The target is a nuclear transport factor 2 family protein from Bacillota.

Target sequence: MENKFEEKIKNRLHRAWEEWKPGYEDWIKWSDGLYAPDATIIAIGDEPQRFKDYQKSMKDQRDMFAMDMGAIENCVAEDKTVAISYKMYLTPNQTMGKLEAGKTITIKVTEFNTFAEIPGYDEPMVTRLELISNSL

Starting nanobody, numbered sequentially along the chain: EVQLVESGGGLVQAGGSLRLSCAASGSGGYFWSMGWYRQAPGKQRVVVASISRGGDTRYSNSVKGRFTISRDNAKNTVYLQMNSLKPEDTAVYYCWLSLTIYLEYWGQGTQVTVSS

Co-folded model of the target and the binder:
């Protein structure tokens, strides 16, 4: 059975990864184009939080780290959810315990993005982001 | 330089109370999630409690109703109020925090010993 929506959301996420930019203002525009206004974000083992609160935190996080996002390494979809894996690169602006200023660390990320068609948007939007990450 | 400074551990009799705190010194940043883990002798480190930036809490079943987690975002400090302590609560307690959704940072640990 062919699933056009699964392919649509896989393609949308691949395009999002191509368009990602590190600067704060550019990232806000990028995230507004991908995540629904009422989207939630969950780190595995934690409670859901509003994605808008995550967006607000990103200014502070970018003051602590330069951030760069690697390409999608794995991508699978089922129903309304796309699971992807990729690397995130964080470079501390100051020494924080064992984290040395200027020395980039690599984070392996796996995330699940649940999509929906939302009135007023030309493309499917993420309504729920759930992720696990490992440093090293 | 940022350091996590844990305090409030020690020796207490069963039924007693302790309050742990963990402050991030030297940080002007935002912490996404904060929490406490513990490791008893010969066991794996396990979650005790966590708290989101918005104040939503989560507890392991073994501590629900006895422990209360809270945070002070202005001070970048997380607290664990531990009441009705049992010998089974004896462990090294570690604070942790999430500097980003991708990155966790751990304290050195503080010993809690509950005697009968």
């Amino acid at each position: 059975m062919e699933n056009k929506f699964e392919e649509k959301i896989k393609n949308r996420l691949h395009r999002a990864w191509e368009e990602w930019k590190p600067g704060y203002e550019d990232w806000i525009k990028w995230s507004d184009g991908l995540y629904a206004p009422d989207a939630t974000i969950i780190a595995i083992g934690d409670e859901p939080q509003r994605f808008k609160d995550y967006q607000k935190s990103m200014k502070d996080q970018r003051d602590m780290f330069a951030m760069d996002m690697g390409a999608i390494e794995n991508c699978v979809a089922e129903d309304k959810t796309v699971a992807i894996s990729y690397k995130m690169y964080l470079t501390p602006n100051q020494t924080m315990g064992k984290l040395e200023a200027g020395k980039t660390i690599t984070i392996k990320v796996t995330e699940f993005n649940t999509f929906a068609e939302i009135p007023g948007y030309d493309e499917p939007m993420v309504t729920r982001l759930e992720l696990i990450s490992n440093s090293l | 330089e940022v350091q996590l400074v844990e305090s409030g551990g020690g020796l207490v009799q069963a039924g007693g109370s302790l309050r742990l705190s963990c402050a991030a010194s030297g940080s002007g940043g935002y912490f996404w999630s904060m929490g406490w883990y513990r490791q008893a002798p010969g066991k794996q480190r396990v979650v005790v409690a966590s708290i989101s930036r918005g104040g939503d809490t989560r507890y392991s079943n073994s501590v629900k109703g006895r422990f209360t987690i809270s945070r002070d975002n202005a001070k970048n400090t997380v607290y664990l109020q531990m009441n009705s302590l049992k010998p089974e609560d004896t462990a090294v307690y570690y604070c942790w925090l999430s500097l980003t959704i991708y990155l966790e940072y751990w304290g050195q640990g503080t010993q809690v010993t509950v005697s009968s």

Every structure and every change in binding here is a prediction, not a measurement.

## Mutant 1: G29->D, I101->V, E104->H

These edits fall in CDR1 and CDR3 of a nanobody with no reliable pose, so the old contacts are unknown. The set is computed to be favorable and becomes the current lead. V101 lies against target Y54, its backbone hydrogen-bonded to Q61, H104 meets target I44, and D29 has no lasting partner. Removing a negative charge beside that isoleucine may help.

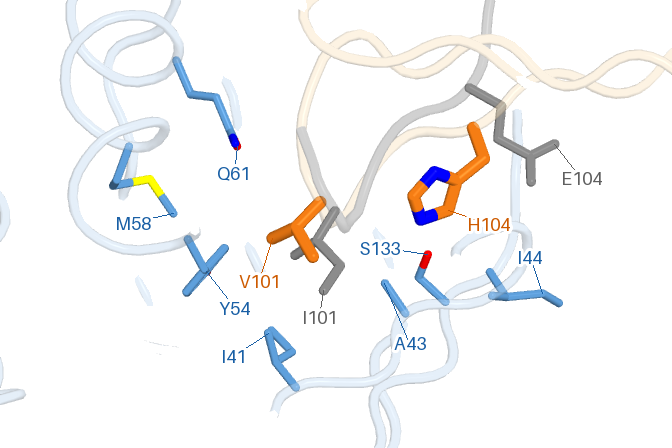
I101->V and E104->H near target I44, Y54 and Q61, with old side chains gray, new ones orange and target residues blue. The close-ups each come from a single predicted structure, whose polar contacts are dashed; some don't hold up in repeat predictions, and the text doesn't count them.

## Mutant 2: Y30->R, R58->H

Y30 rests on target M96, and R58 forms a salt bridge with target D53. The pair is computed to be unfavorable and is dropped. R30 moves to target M64, and H58 hydrogen-bonds to target E47. Binder D56 now sits near target D53, so repulsion may have replaced attraction.

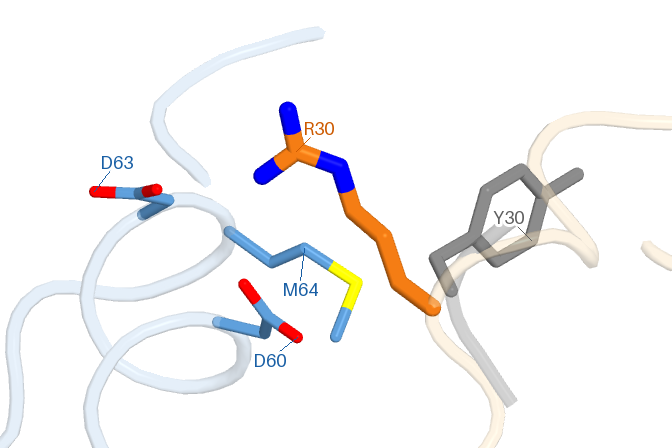
Y30->R near target D60, D63 and M64, with the old binder overlaid on the new pose.

## Mutant 3: R58->Y, Y102->W

R58 pairs with target D53, while Y102 nestles among target M88, I107, V109 and L131. This combination is computed to be unfavorable, and the current lead stays. No reliable pose emerges. Tryptophan may be too bulky for the pocket, though losing the arginine could also matter.

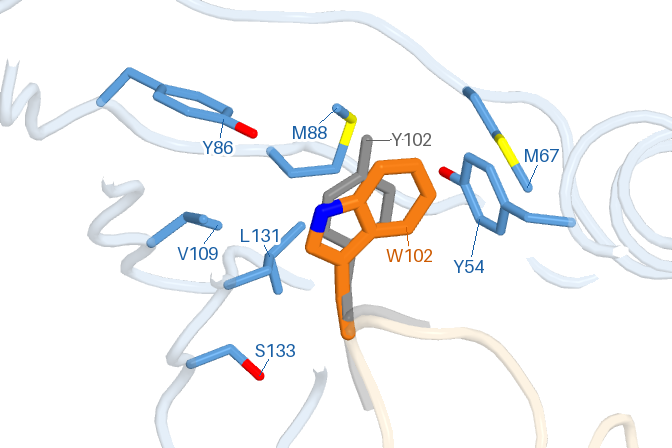
Y102->W with target M88, V109 and L131.

## Mutant 4: D29->G, S33->K

Neither CDR1 residue has a steady contact to lose. Computed to be favorable, both edits are kept. G29 remains free, but K33 hydrogen-bonds to target Q49, and binder W32 gains target Y54 and S57. Lysine's longer reach is a plausible contributor.

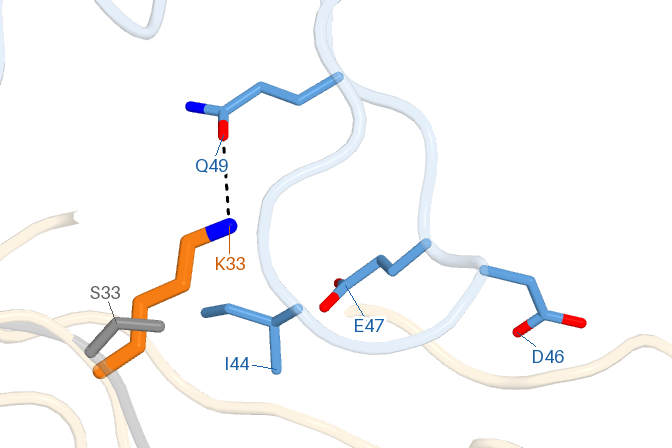
S33->K near target D46, E47 and Q49.

## Mutant 5: L103->Q, Y105->M

In CDR3, L103 sits against target F65, L90 and I105, and Y105 grazes target L99. The change is computed to be unfavorable and is set aside. The pose shifts, placing Q103 by target L99, I105 and I107, and M105 on target M96. A polar amide probably suits this oily patch less well than leucine.

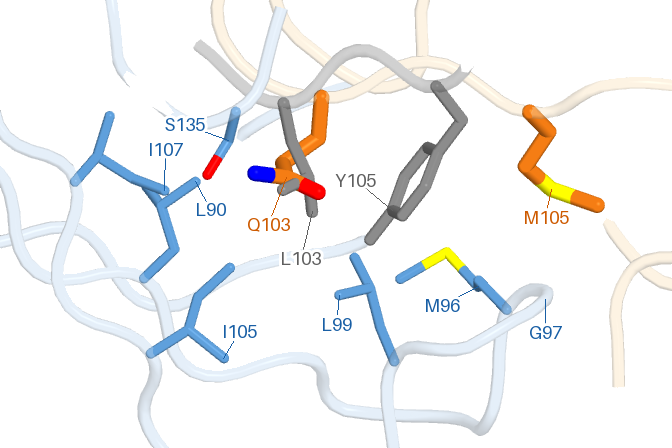
L103->Q and Y105->M with target L90, M96, L99 and I105.

## Mutant 6: S27->T, L99->R, Y102->R

S27 brushes target M96, binder L99 leans on target F65, and Y102 occupies its hydrophobic pocket. Together the edits are computed to be strongly unfavorable, so none is kept. The binder has no dependable pose, likely because two charges are costly to bury among nonpolar side chains.

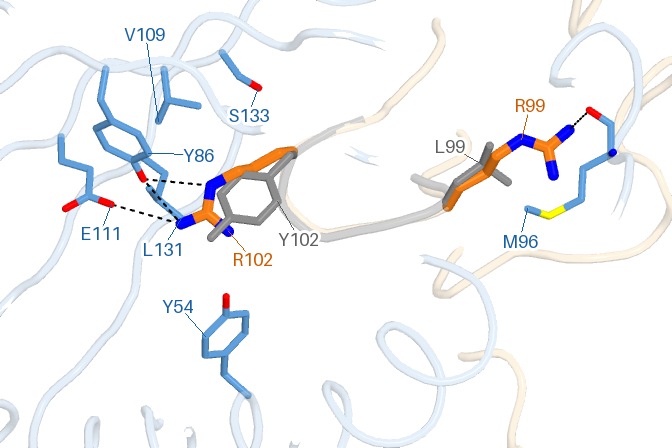
Y102->R and L99->R with target Y54, M96, V109 and L131.

## Mutant 7: K33->H, V101->M

K33 bonds to target Q49, and V101 fits against target Y54 and L131. The current lead holds, as this mutant is computed to be very unfavorable. There is no trustworthy pose to inspect. Methionine may overfill the valine's space, or histidine may lack lysine's reach.

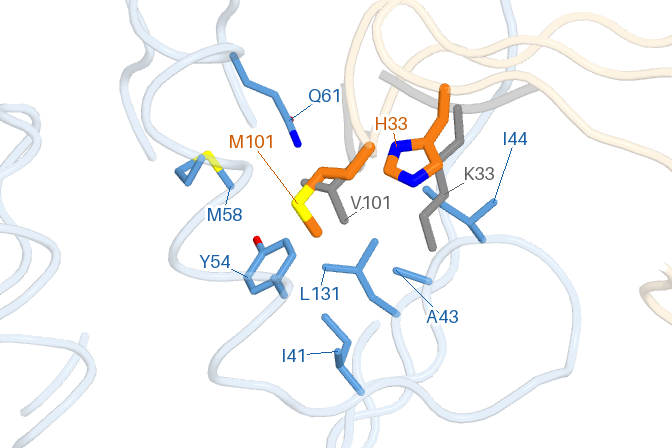
V101->M and K33->H with target I44, Y54 and L131.

## Mutant 8: Y30->L, R53->P, R58->K

Y30 touches target M64, while in CDR2, R53 skims target D60 and R58 bonds to the backbone of target P48. The trio is computed to be unfavorable and is discarded. L30 and K58 make only glancing contacts, and P53 makes no steady one. Binder V101 and Y102 lose target L131 and M67 respectively, suggesting that the loosening spreads to CDR3.

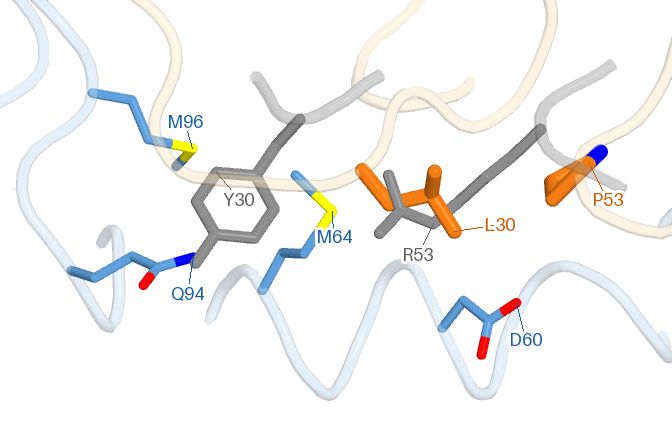
Y30->L and R53->P near target D60 and M64.

## Mutant 9: W96->F, S98->A, L99->F

W96 rests on target I44, S98 just reaches it, and binder L99 contacts target F65. These CDR3 edits are computed to be favorable, giving a new current lead. F96 and A98 keep the old contacts, while F99 spreads across target M64, F65, M96 and L99. That wider hydrophobic coverage may contribute, as may a new salt bridge from binder R53 to target D63.

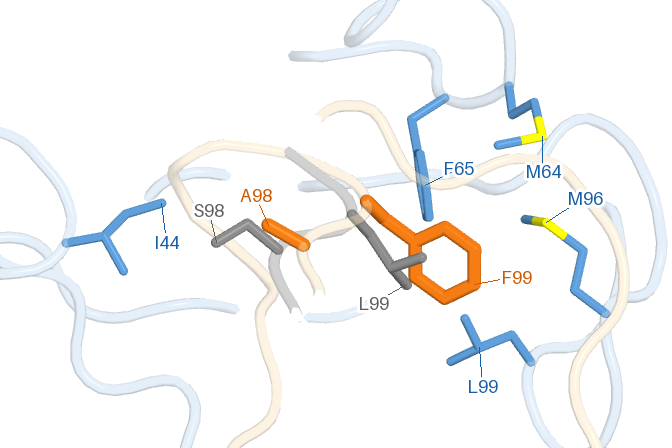
L99->F and S98->A with target I44, M64, F65 and M96.

## Mutant 10: Y30->E, R53->Y, G54->F, F96->Y

Y30 meets target M64, R53 engages target D60 and D63, G54 is free, and F96 covers target I44. The result is computed to be unfavorable, leaving the current lead in place. Y96 retains target I44 and F54 finds target D60, but the salt bridge is gone and E30 hardly reaches the methionine. Glutamate may be a poor neighbor for this acidic helix.

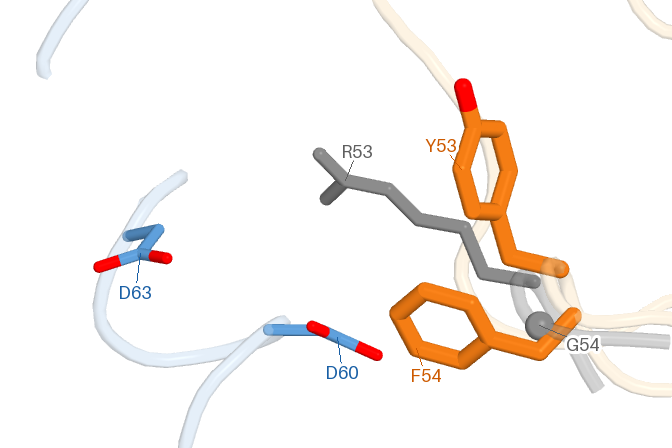
R53->Y and G54->F near target D60 and D63.

## Mutant 11: G28->V, R53->T

G28 lightly touches target M96 and G97, and R53 bridges to target D63. The effect is computed to be roughly neutral, and the edits are not adopted. V28 stays peripheral, and T53 has no steady contact. The salt bridge seems dispensable, although new hydrogen bonds from binder S27 and Y37 could mask its loss.

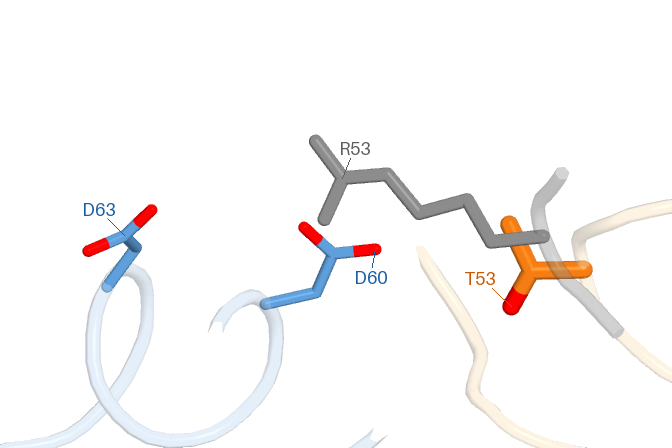
R53->T near target D60 and D63.

## Mutant 12: Y30->F, F99->W

Both residues contact target M64, and F99 also covers target F65, M96 and L99. Predicted binding is about unchanged, so the current lead remains. W99 has the same partners, while F30 only grazes target M64. A larger ring at position 99 apparently finds little more to hold.

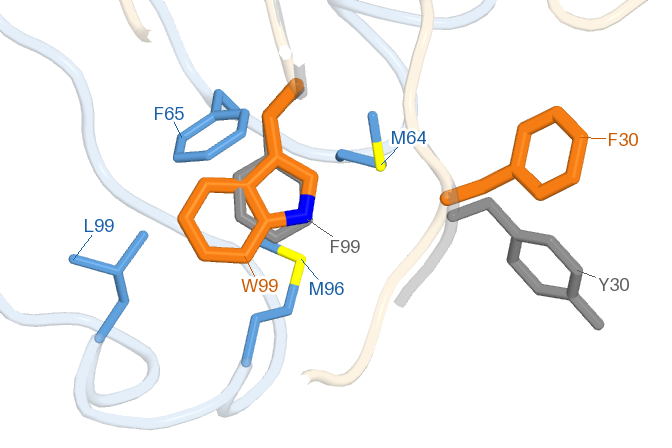
F99->W and Y30->F with target M64, F65, M96 and L99.

## Mutant 13: D56->S, R58->S

D56 has no stable partner, whereas R58 hydrogen-bonds to target P48 and Q49. The two serines are computed to be favorable and carry forward. S56 stays free, S58 settles on target E47, and binder K33 switches its salt bridge from target D46 to E47. Smaller side chains may let this target loop seat more comfortably.

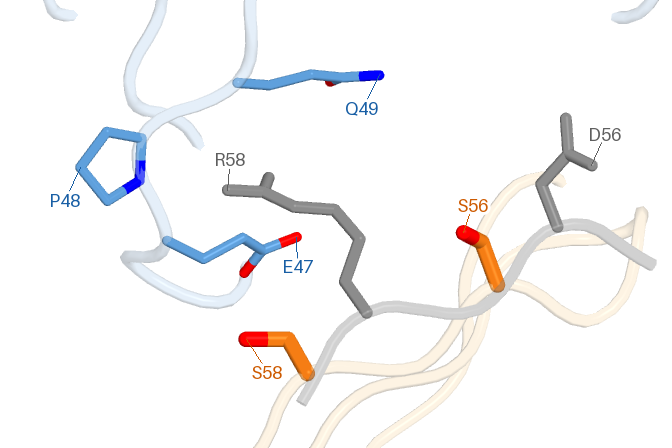
R58->S and D56->S near target E47, P48 and Q49.

## Mutant 14: G28->L, F31->V, G54->D, F99->L

G28 skims target M96 and G97, F31 and G54 lack steady contacts, and F99 spans the patch around target F65. As a group, the edits are computed to be favorable and enter the current lead. Binder L99 keeps only target M64 and F65, but L28 takes up target M96, and Y30 gains target D60, Q61 and M64. Sharing this surface between CDR1 and CDR3 may work better than relying on one ring.

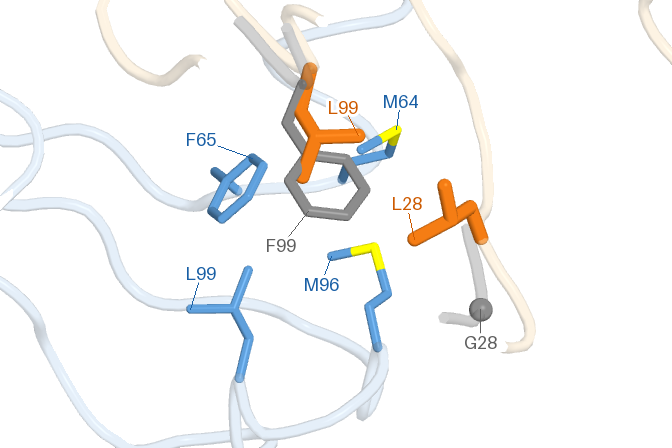
F99->L and G28->L with target M64, F65 and M96.

## Mutant 15: F96->I, L99->Y, Y102->M, H104->S

F96 and H104 both contact target I44, binder L99 sits on target M64 and F65, and Y102 fills its pocket. This set is computed to be strongly unfavorable and is dropped. I96 keeps target I44 and Y99 keeps target F65, but S104 lets go, and M102 loses target M67, L90 and V109. Thinner packing across CDR3 is the likely cost.

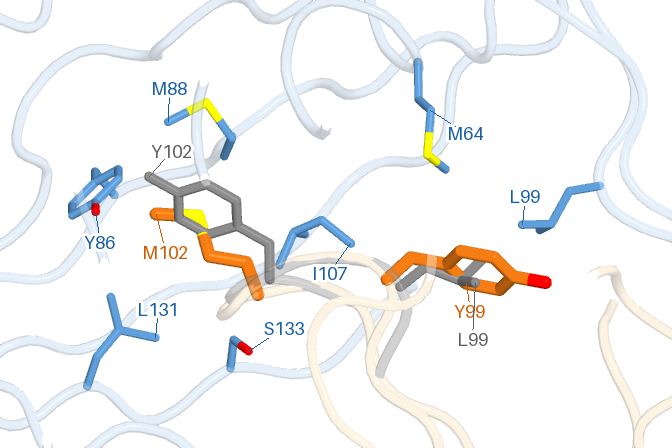
Y102->M and L99->Y with target M64, M88, L99 and L131.

## Mutant 16: Y30->W, V101->P

Y30 lies along target D60, Q61 and M64, and V101 touches target Y54 and L131 while its backbone bonds to Q61. Computed to be highly unfavorable, the pair is rejected. Both new side chains keep their neighbors, but the backbone of P101 bonds to target S133 instead, and binder T100 and Y102 lose target M67. Proline, rigid and without an amide hydrogen, may distort the loop.

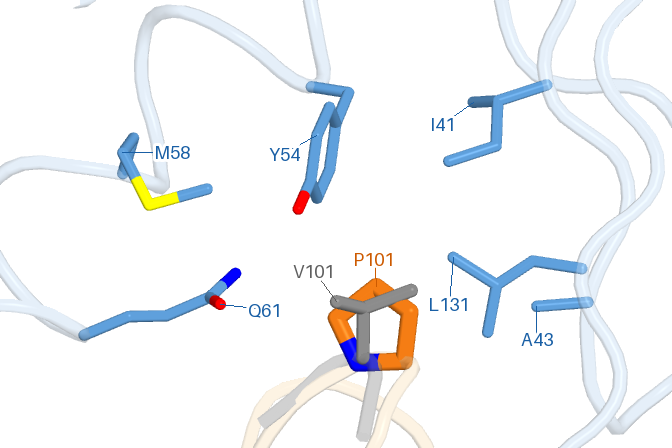
V101->P with target Y54, Q61 and L131.

## Mutant 17: K33->A, S58->K, Y102->K

K33 bonds to the backbone of target I44, S58 bonds to target E47, and Y102 sits among target M67, M88, L90, V109 and L131. The mutant is computed to be unfavorable by a wide margin, and the current lead stands. No reliable pose remains. A charge in the hydrophobic pocket is the likeliest cause, though the other edits also remove hydrogen-bonding partners.

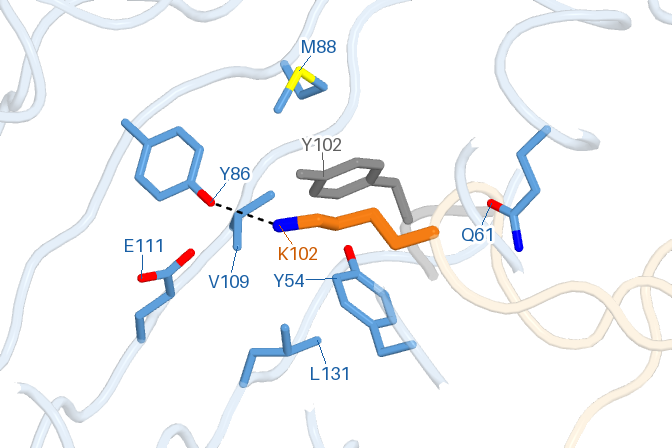
Y102->K with target M88, V109 and L131.

## What this target wants

The best design overall is mutant 14, which builds on mutants 1, 4, 9 and 13. Its interface is confidently modelled, and its binding is computed to be far more favorable than that of the starting nanobody.

Final sequence: EVQLVESGGGLVQAGGSLRLSCAASGSLGYVWKMGWYRQAPGKQRVVVASISRDGSTSYSNSVKGRFTISRDNAKNTVYLQMNSLKPEDTAVYYCFLALTVYLHYWGQGTQVTVSS

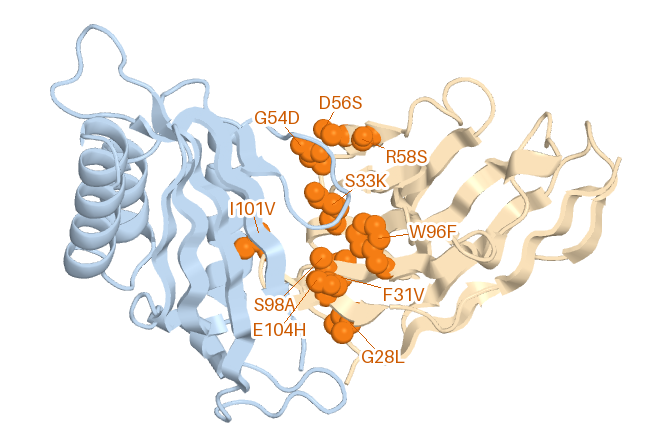
The final complex, with the target pale blue, the binder pale orange and side chains that differ from the start as orange spheres.

The predictions favor a largely hydrophobic CDR3 at the heart of the interface. Binder Y102 fills the pocket lined by target M67, M88, L90, V109 and L131, compact V101 meets target Y54, and L103 covers target F65, L90 and I105. Backbone hydrogen bonds to target Q61 and S133 secure this stretch. At binder position 99, leucine, phenylalanine and tryptophan all appear compatible with target M64 and F65.

Around that core, the favored design surrounds target I44 with the rings of binder Y37, F96, H104 and W106. Polar K33 and small S58 hydrogen-bond to the same target loop. In CDR1, hydrophobic L28 covers target M96, while aromatic Y30 and W32 lie along the target's helical stretch from Y54 to M64.

Every mutant combines edits, so rules for single positions remain inferences. The predictions argue most consistently against replacing binder Y102, especially with a charged residue. They also suggest avoiding arginine at binder position 99, methionine or proline at 101, and a polar side chain at 103.